Designing a minibinder against a Flavobacterium DUF4468 domain-containing protein

This site on the Flavobacterium DUF4468 domain-containing protein posed a problem of mixed chemistry. Its strands and an adjoining loop set methionines, isoleucines, a tyrosine and a proline among lysines and glutamates, so a binder had to cover greasy surface without stranding the charges nearby. All structures and outcomes here were computed, and remain unverified by experiment.

Target sequence: MKNLFNLILFLSVVCSAQIDNTFLLFQYRKFGINGKQINVEFKIINLTSIMVYKTIDNKMEMPFEIEKVKYDLLIKELKSAVELKPKEEEIICSHGNYLHIQYKENGKYKNIESECISPKMNSWAFSLLEKFLKLIDEKEIF

Starting 66-residue binder: SKEAKIKEIIRKLEKFAKQAERFFKKVRESDQDAEEKAESIERFLEHFEQWLDQLLEELEEILRQQ

Co-folded model of the target and the binder:
């Protein structure tokens, strides 16, 4: 009895360390003459579908669905990138951009921010940014 | 043209009605609990209300055109 109880407690502790796979908010902003702001909330519908609530420059887009498998793969990449504890390059750039991702982990909100993102600058965020934009059916030229 | 703009608004409403039908079916059939389903429906309706207000403002502007 005591050994089984300790095993159950150990498994409960291990399971409680998991990151919530709910993705709450994606924010992207491009500065300059052709600037824009994209705000997206992802909401789980069922085992196979995620609803995308997208706003561009304060105009609501019609909500649309994406495959949960594609969403889950990108969340896995996000979590892996965060665990590497990437170093943000603090640079001043003209006509830059800004990425903010907010998600919930173990009941706490976490925020990931990056700016001046390109293949050469803050490149750790570049791959994530491209994949999130593709997932929400948006394109940017960097 | 005024007519082409109105036709596009009607097309958006029709597309939304189909989207809403698919969404409600999926939520009803999901294995989420009642609180999660209610939250999902509430979020969808909140976005829809704002989107619809936006669309109706566009329609009013079109109807004011000469």
């Amino acid at each position: 009895m005591k050994n089984l109880f300790n095993l159950i407690l150990f498994l409960s502790v291990v399971c409680s360390a998991q990151i919530d796979n709910t993705f709450l908010l994606f924010q992207y902003r491009k500065f300059g003459i052709n600037g824009k702001q994209i705000n997206v909330e992802f909401k789980i519908i069922n085992l196979t579908s995620i609803m995308v609530y997208k706003t561009i420059d304060n105009k609501m887009e019609m909500p649309f669905e994406i495959e949960k498998v594609k969403y889950d793969l990108l969340i896995k990449e996000l979590k892996s990138a965060v665990e590497l504890k990437p170093k943000e390059e603090e640079i001043i750039c003209s006509h830059g951009n800004y990425l903010h991702i907010q998600y919930k982990e173990n009941g706490k909100y976490k925020n990931i921010e990056s700016e001046c993102i390109s293949p050469k600058m803050n490149s750790w965020a570049f791959s994530l940014l491209e994949k999130f934009l593709k997932l929400i059916d948006e394109k940017e030229i960097f | 043209s005024k007519e082409a703009k109105i036709k596009e608004i009607i097309r958006k409403l029709e597309k939304f009605a189909k989207q809403a039908e698919r969404f409600f079916k999926k939520v009803r059939e999901s294995d989420q609990d009642a609180e999660e389903k209610a939250e999902s429906i509430e979020r969808f309706l909140e976005h829809f209300e704002q989107w619809l207000d936006q669309l109706l403002e566009e329609l009013e502007e079109i109807l004011r055109q000469q």

The binder laid two helices across the site. Helix 1 ran from target M62 toward I45 and E65, while helix 2 crossed the strands near target K43 and Y53 and reached the loop from K59 to P63. Each design mutated the current lead, initially this starting binder, and was compared with it.

The first design combined Q32->K, E39->L and Q54->M. The binder's loop residue Q32 had grazed target I44 and I45. On helix 2, E39 had formed a salt bridge with target K43, and Q54 had lain against target K59 and M60, hydrogen bonding to the M60 backbone. The variant was predicted to perform worse than the current lead. K32 gained a hydrogen bond to the target I44 backbone, but L39 found no lasting partner and M54 kept only the packing. The lost polar contacts may have been responsible, though no mutation could be singled out.

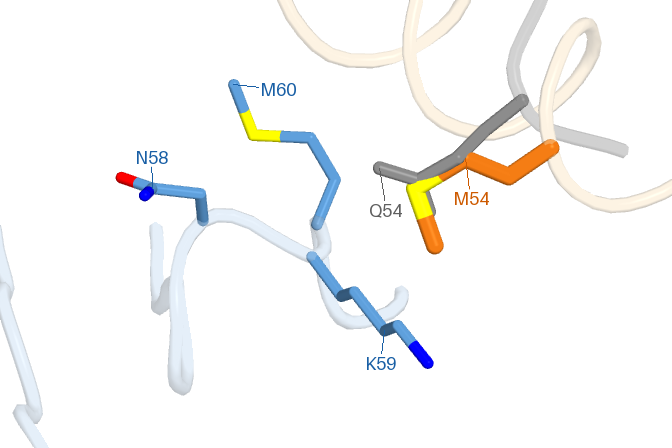
Q54->M beside target N58, K59 and M60, with the old side chain in gray, the new one in orange and target residues in blue. Here and below, any dashes link polar atoms that lie close in one sampled model; some don't hold up in repeat predictions, and the text doesn't count them.

The next design carried K26->A, E39->D and R43->K. On helix 1, K26 had hydrogen bonded to target S49 and paired with E65. On helix 2, E39 had paired with target K43, and R43 had rested on target Y53 while bridging to E41. Together the mutations were predicted to leave a poorer binder. The new lysine kept the arginine's partners, but D39 hardly reached target K43, and A26 made only a backbone hydrogen bond to target N46. The shorter side chains probably gave up useful polar contacts.

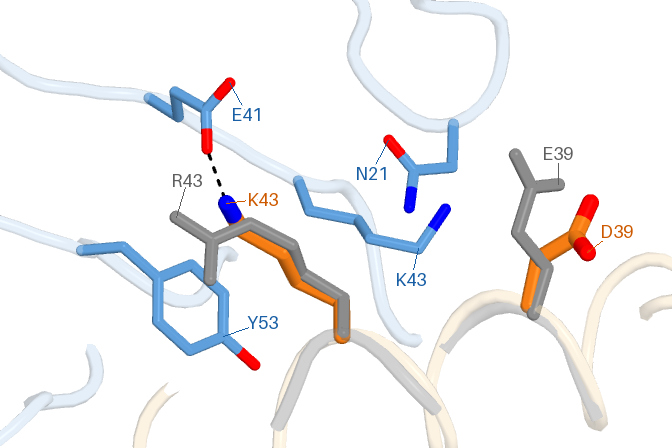
R43->K and E39->D with target N21, E41, K43 and Y53.

E39->D was then tried alone, shortening the acid that paired with target K43. Set against the current lead, it was a roughly equivalent binder in the model and was not kept. Aspartate preserved the salt bridge, suggesting that either acid could serve and that this mutation alone did not account for the preceding loss.

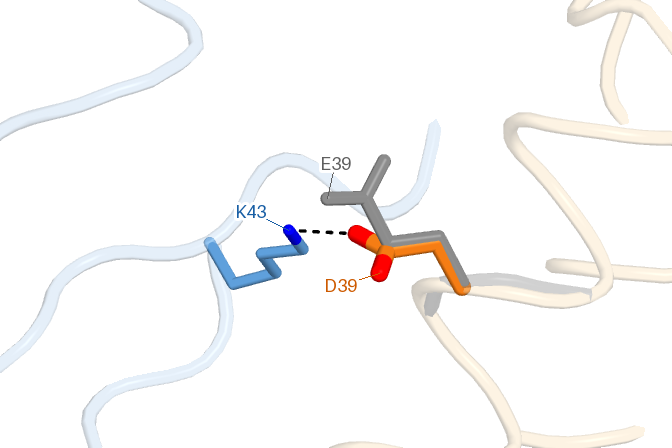
E39->D beside target K43.

F16->I replaced a helix 1 ring that had rested on target M62. Predicted binding strength grew, and this became the current lead. I16 touched both target M62 and P63, and binder E58 gained a salt bridge to target K59. The compact, branched side chain probably fitted the nonpolar loop surface more closely.

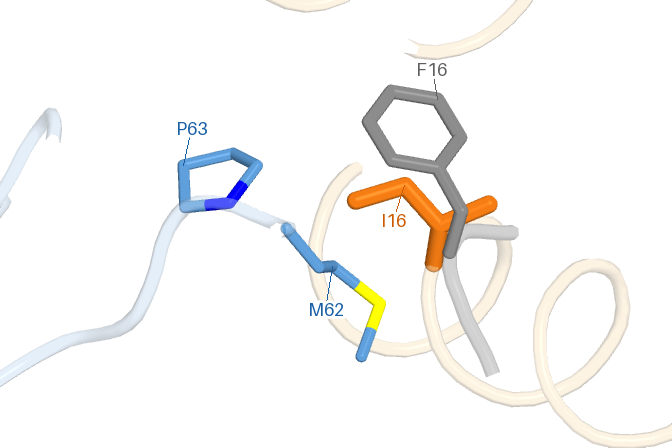
F16->I with target M62 and P63.

K12->R altered a helix 1 residue that had only brushed target M62. The predicted result was a large loss of binding. Arginine kept the charge and the same marginal touch, so the contacts did not explain it.

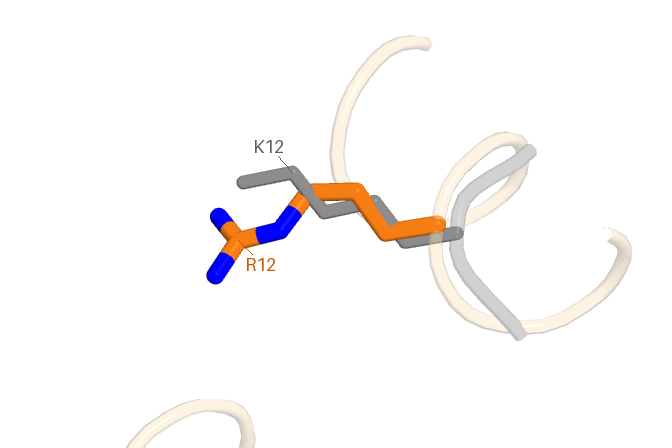
K12->R, with no target residue near enough to be drawn.

Another design joined K26->L, R43->F and F44->Y. K26 had touched target I45, S49 and E65, and R43 target E41 and Y53. F44, on helix 2, had covered target M51, Y53 and P63. This variant performed worse than the current lead in the model. L26 and F43 still lay against the target but could not form salt bridges, Y44 lost target M51, and binder E39 lost its bridge to target K43. Added nonpolar surface apparently did not repay the missing charge pairs, although the mutations could not be separated.

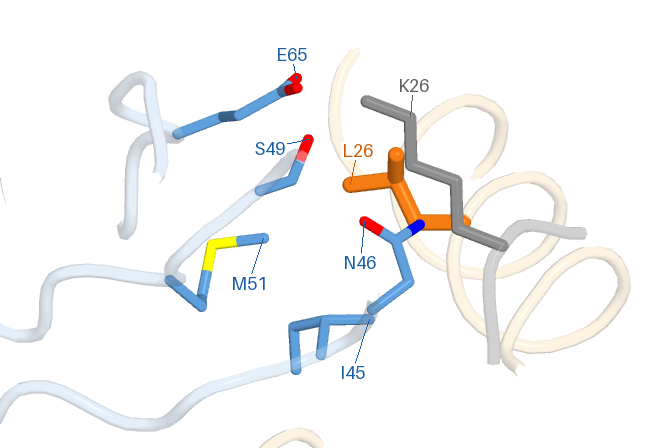
K26->L among target I45, N46, S49, M51 and E65.

R22->Y, F44->N and E58->M came next. R22 on helix 1 had skimmed target E65, F44 had covered target M51, Y53 and P63, and E58 on helix 2 had paired with target K59. The combination was predicted to make a far poorer binder. It could not be placed reliably on the target, so no new contacts could be read. Losing the central ring, the charges or both might have been the cause.

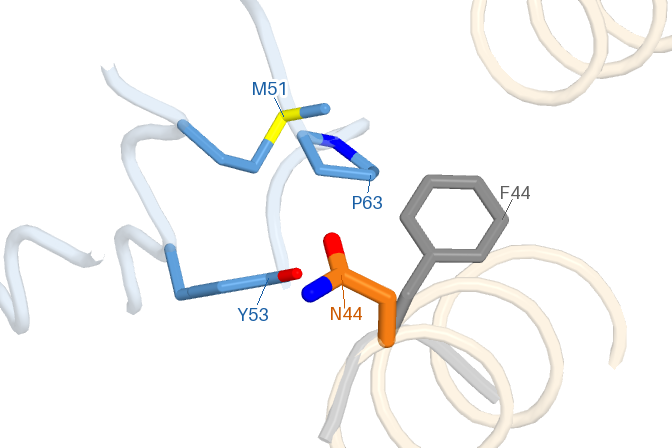
F44->N with target M51, Y53 and P63, the variant laid onto the earlier design's pose.

F23->Y added a hydroxyl to the helix 1 ring lying on target I45 and M51. The variant was a much weaker predicted binder than the current lead. Y23 kept both neighbors, but binder I16 lost target P63 and binder R43 lost its packing against target E41 and Y53. The hydroxyl may have been awkward to bury on this greasy patch, shifting the binder.

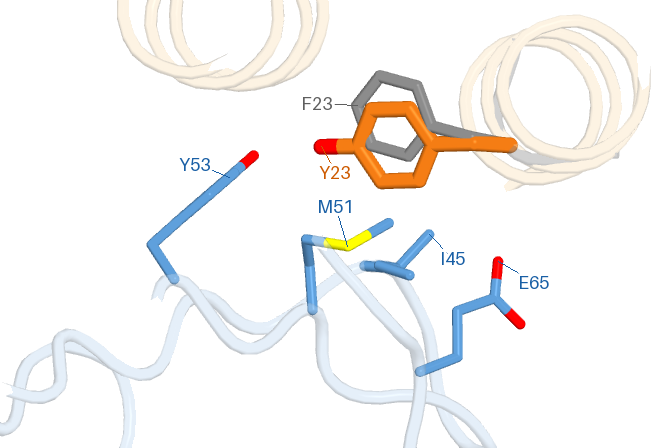
F23->Y among target I45, M51, Y53 and E65.

F44->N by itself removed the ring over target M51, Y53 and P63. Predicted binding strength shrank sharply, and again no trustworthy placement emerged. This mutation was therefore enough to produce a loss like that of the earlier combination, probably because a small polar amide could not cover the hydrophobic center of the site.

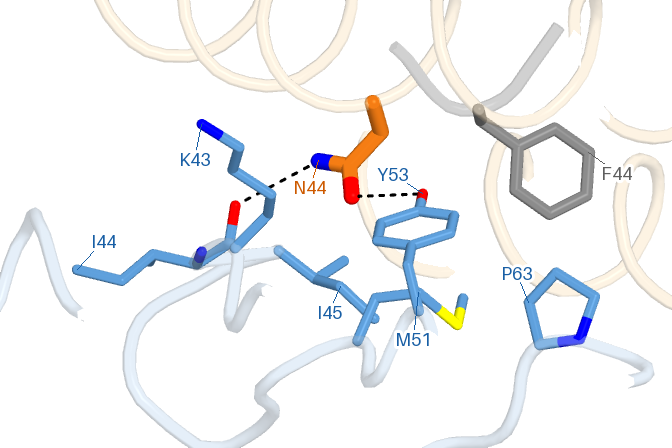
F44->N with target K43, I44, I45, M51, Y53 and P63.

R43->V shortened the residue that lay on target Y53 and paired with E41. The model indicated a loss of binding. Valine still touched Y53 but not E41, and binder I16 and F44 both lost target P63. The position seemed to benefit from a long, positive side chain that could reach the acid.

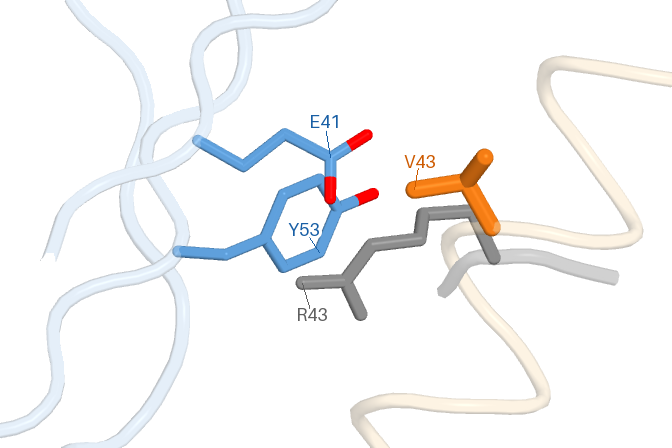
R43->V with target E41 and Y53.

W51->Y changed the helix 2 ring resting on target M60, E61 and M62. It was predicted to perform on par with the current lead, which stayed in place. Tyrosine kept those neighbors, while some packing elsewhere was traded for hydrogen bonds. The loop apparently did not need the full indole.

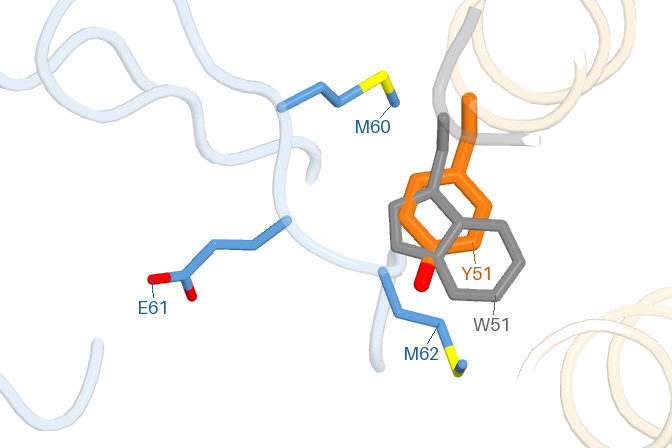
W51->Y against target M60, E61 and M62.

K26->H replaced the lysine that touched target I45, hydrogen bonded to S49 and paired with E65. It was predicted to leave a poorer binder. H26 hydrogen bonded to target S49 and E65, and through its backbone to N46, but the salt bridge and I45 packing were gone. Those contacts may have contributed, or the rigid ring may have fitted less well.

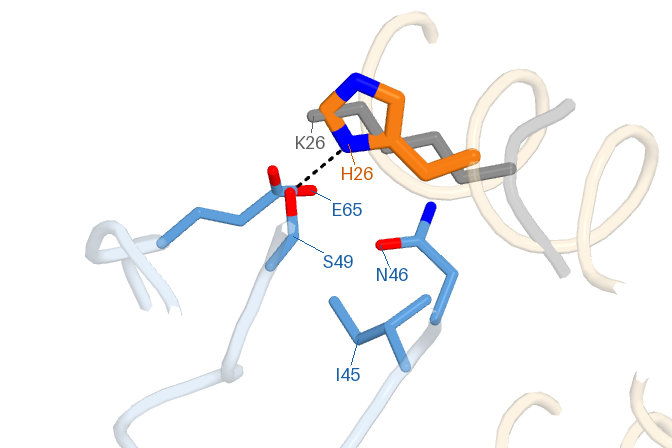
K26->H among target I45, N46, S49 and E65.

H47->Y enlarged a helix 2 residue that sat among target Y53, M60 and P63 and hydrogen bonded to the E61 backbone. This variant was a stronger predicted binder and became the current lead, with I16 retained. Y47 preserved those contacts and added a hydrogen bond to the target K54 backbone, although binder F44 lost target P63. The longer ring probably filled the space while bringing its hydroxyl within reach of backbone partners.

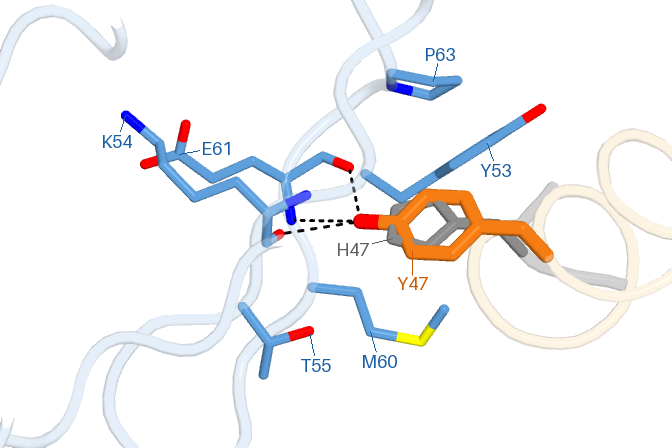
H47->Y among target Y53, K54, T55, M60, E61 and P63.

I16->W put a large ring where isoleucine had touched target M62 and P63. Computed binding strength fell. Tryptophan reached the same residues, so the contacts alone gave no reason, but the earlier advantage of isoleucine over phenylalanine suggested that bulk fitted poorly here.

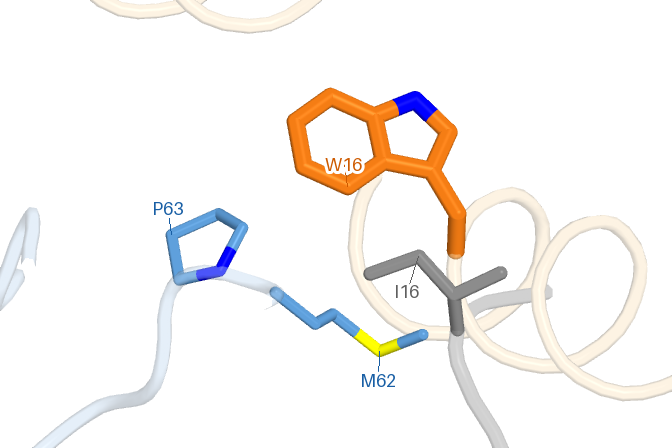
I16->W with target M62 and P63.

I16->Q offered a polar side chain to the same target M62 and P63 surface. The predicted result was a large loss of binding, with no dependable bound arrangement. Taken with the aromatic variants, this implied that the position needed to be nonpolar as well as compact.

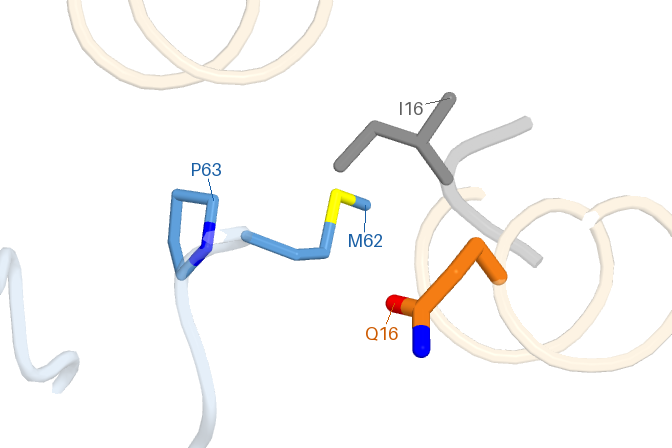
I16->Q with target M62 and P63.

K26->N again replaced the lysine contacting target I45, S49 and E65. Its predicted performance was about level with the current lead, and lysine was retained. N26 hydrogen bonded to target E65 and through its backbone to N46, while binder Q19 also bonded to E65. The salt bridge thus seemed dispensable when other bonds compensated. Why histidine had fared worse, on an earlier lead, remained unclear.

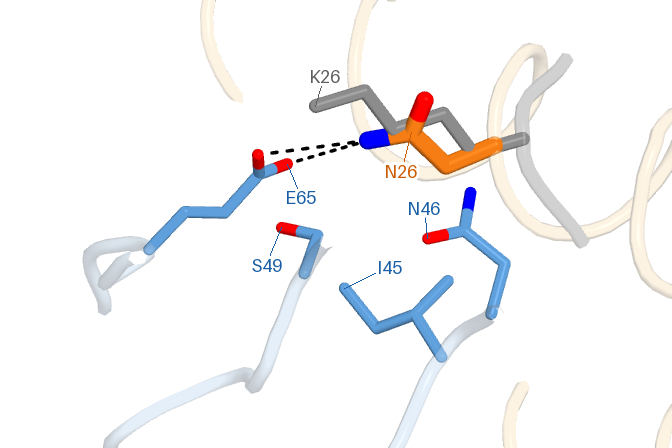
K26->N among target I45, N46, S49 and E65.

A further design combined Q19->V, E49->Y and W51->F. Q19 on helix 1 had rested on target P63 and hydrogen bonded to its backbone, E49 on helix 2 had no lasting target partner, and W51 had covered target M60, E61 and M62. The set was predicted to make a better binder and became the current lead. V19 lightly touched target M51, M62 and P63, Y49 stayed clear of the target, and F51 kept the tryptophan's neighbors. Binder R22 gained a salt bridge to target E65, though binder K12 came near the like charge of target K59. The helices may have seated better, but no single mutation could be credited.

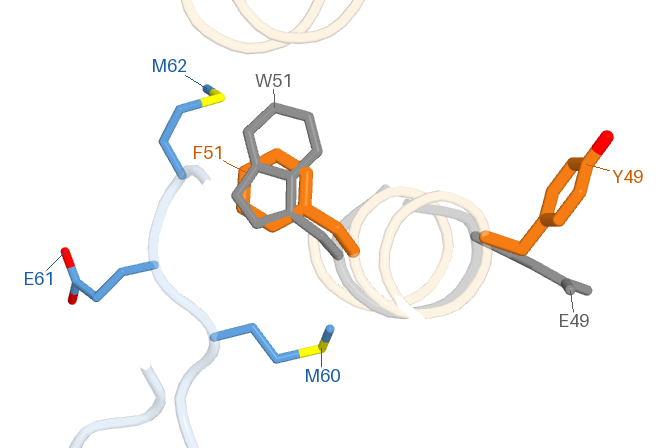
W51->F and E49->Y, with target M60, E61 and M62.

That design was the best overall. It carried F16->I, Q19->V, H47->Y, E49->Y and W51->F, had a confidently modelled interface, and was predicted to bind far better than the start.

Final binder: SKEAKIKEIIRKLEKIAKVAERFFKKVRESDQDAEEKAESIERFLEYFYQFLDQLLEELEEILRQQ

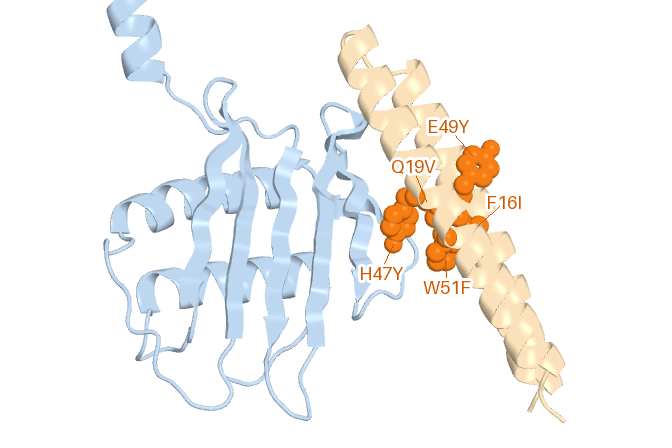
The whole final complex, with the target in pale blue, the binder in pale orange and side chains that differ from the start as orange spheres.

The predictions favored a hydrophobic center with closely fitted side chains: phenylalanine at binder position 44 over target M51 and Y53, phenylalanine at 23 on target I45 and M51, and compact isoleucine at 16 on target M62 and P63. Tyrosine suited binder position 47, where its hydroxyl could reach target backbone. Position 51 accepted different aromatic rings against the target loop, with phenylalanine tested only in combination.

Around that center, the predictions favored binder R43 facing target E41, either acid at 39 facing target K43, and lysine or asparagine at 26 near target E65. The largest predicted losses from single mutations argued against polar amides at binder positions 16 and 44, a hydroxyl at 23 and, for unexplained reasons, arginine at 12. Tryptophan at 16, histidine at 26 and valine at 43 were also disfavored.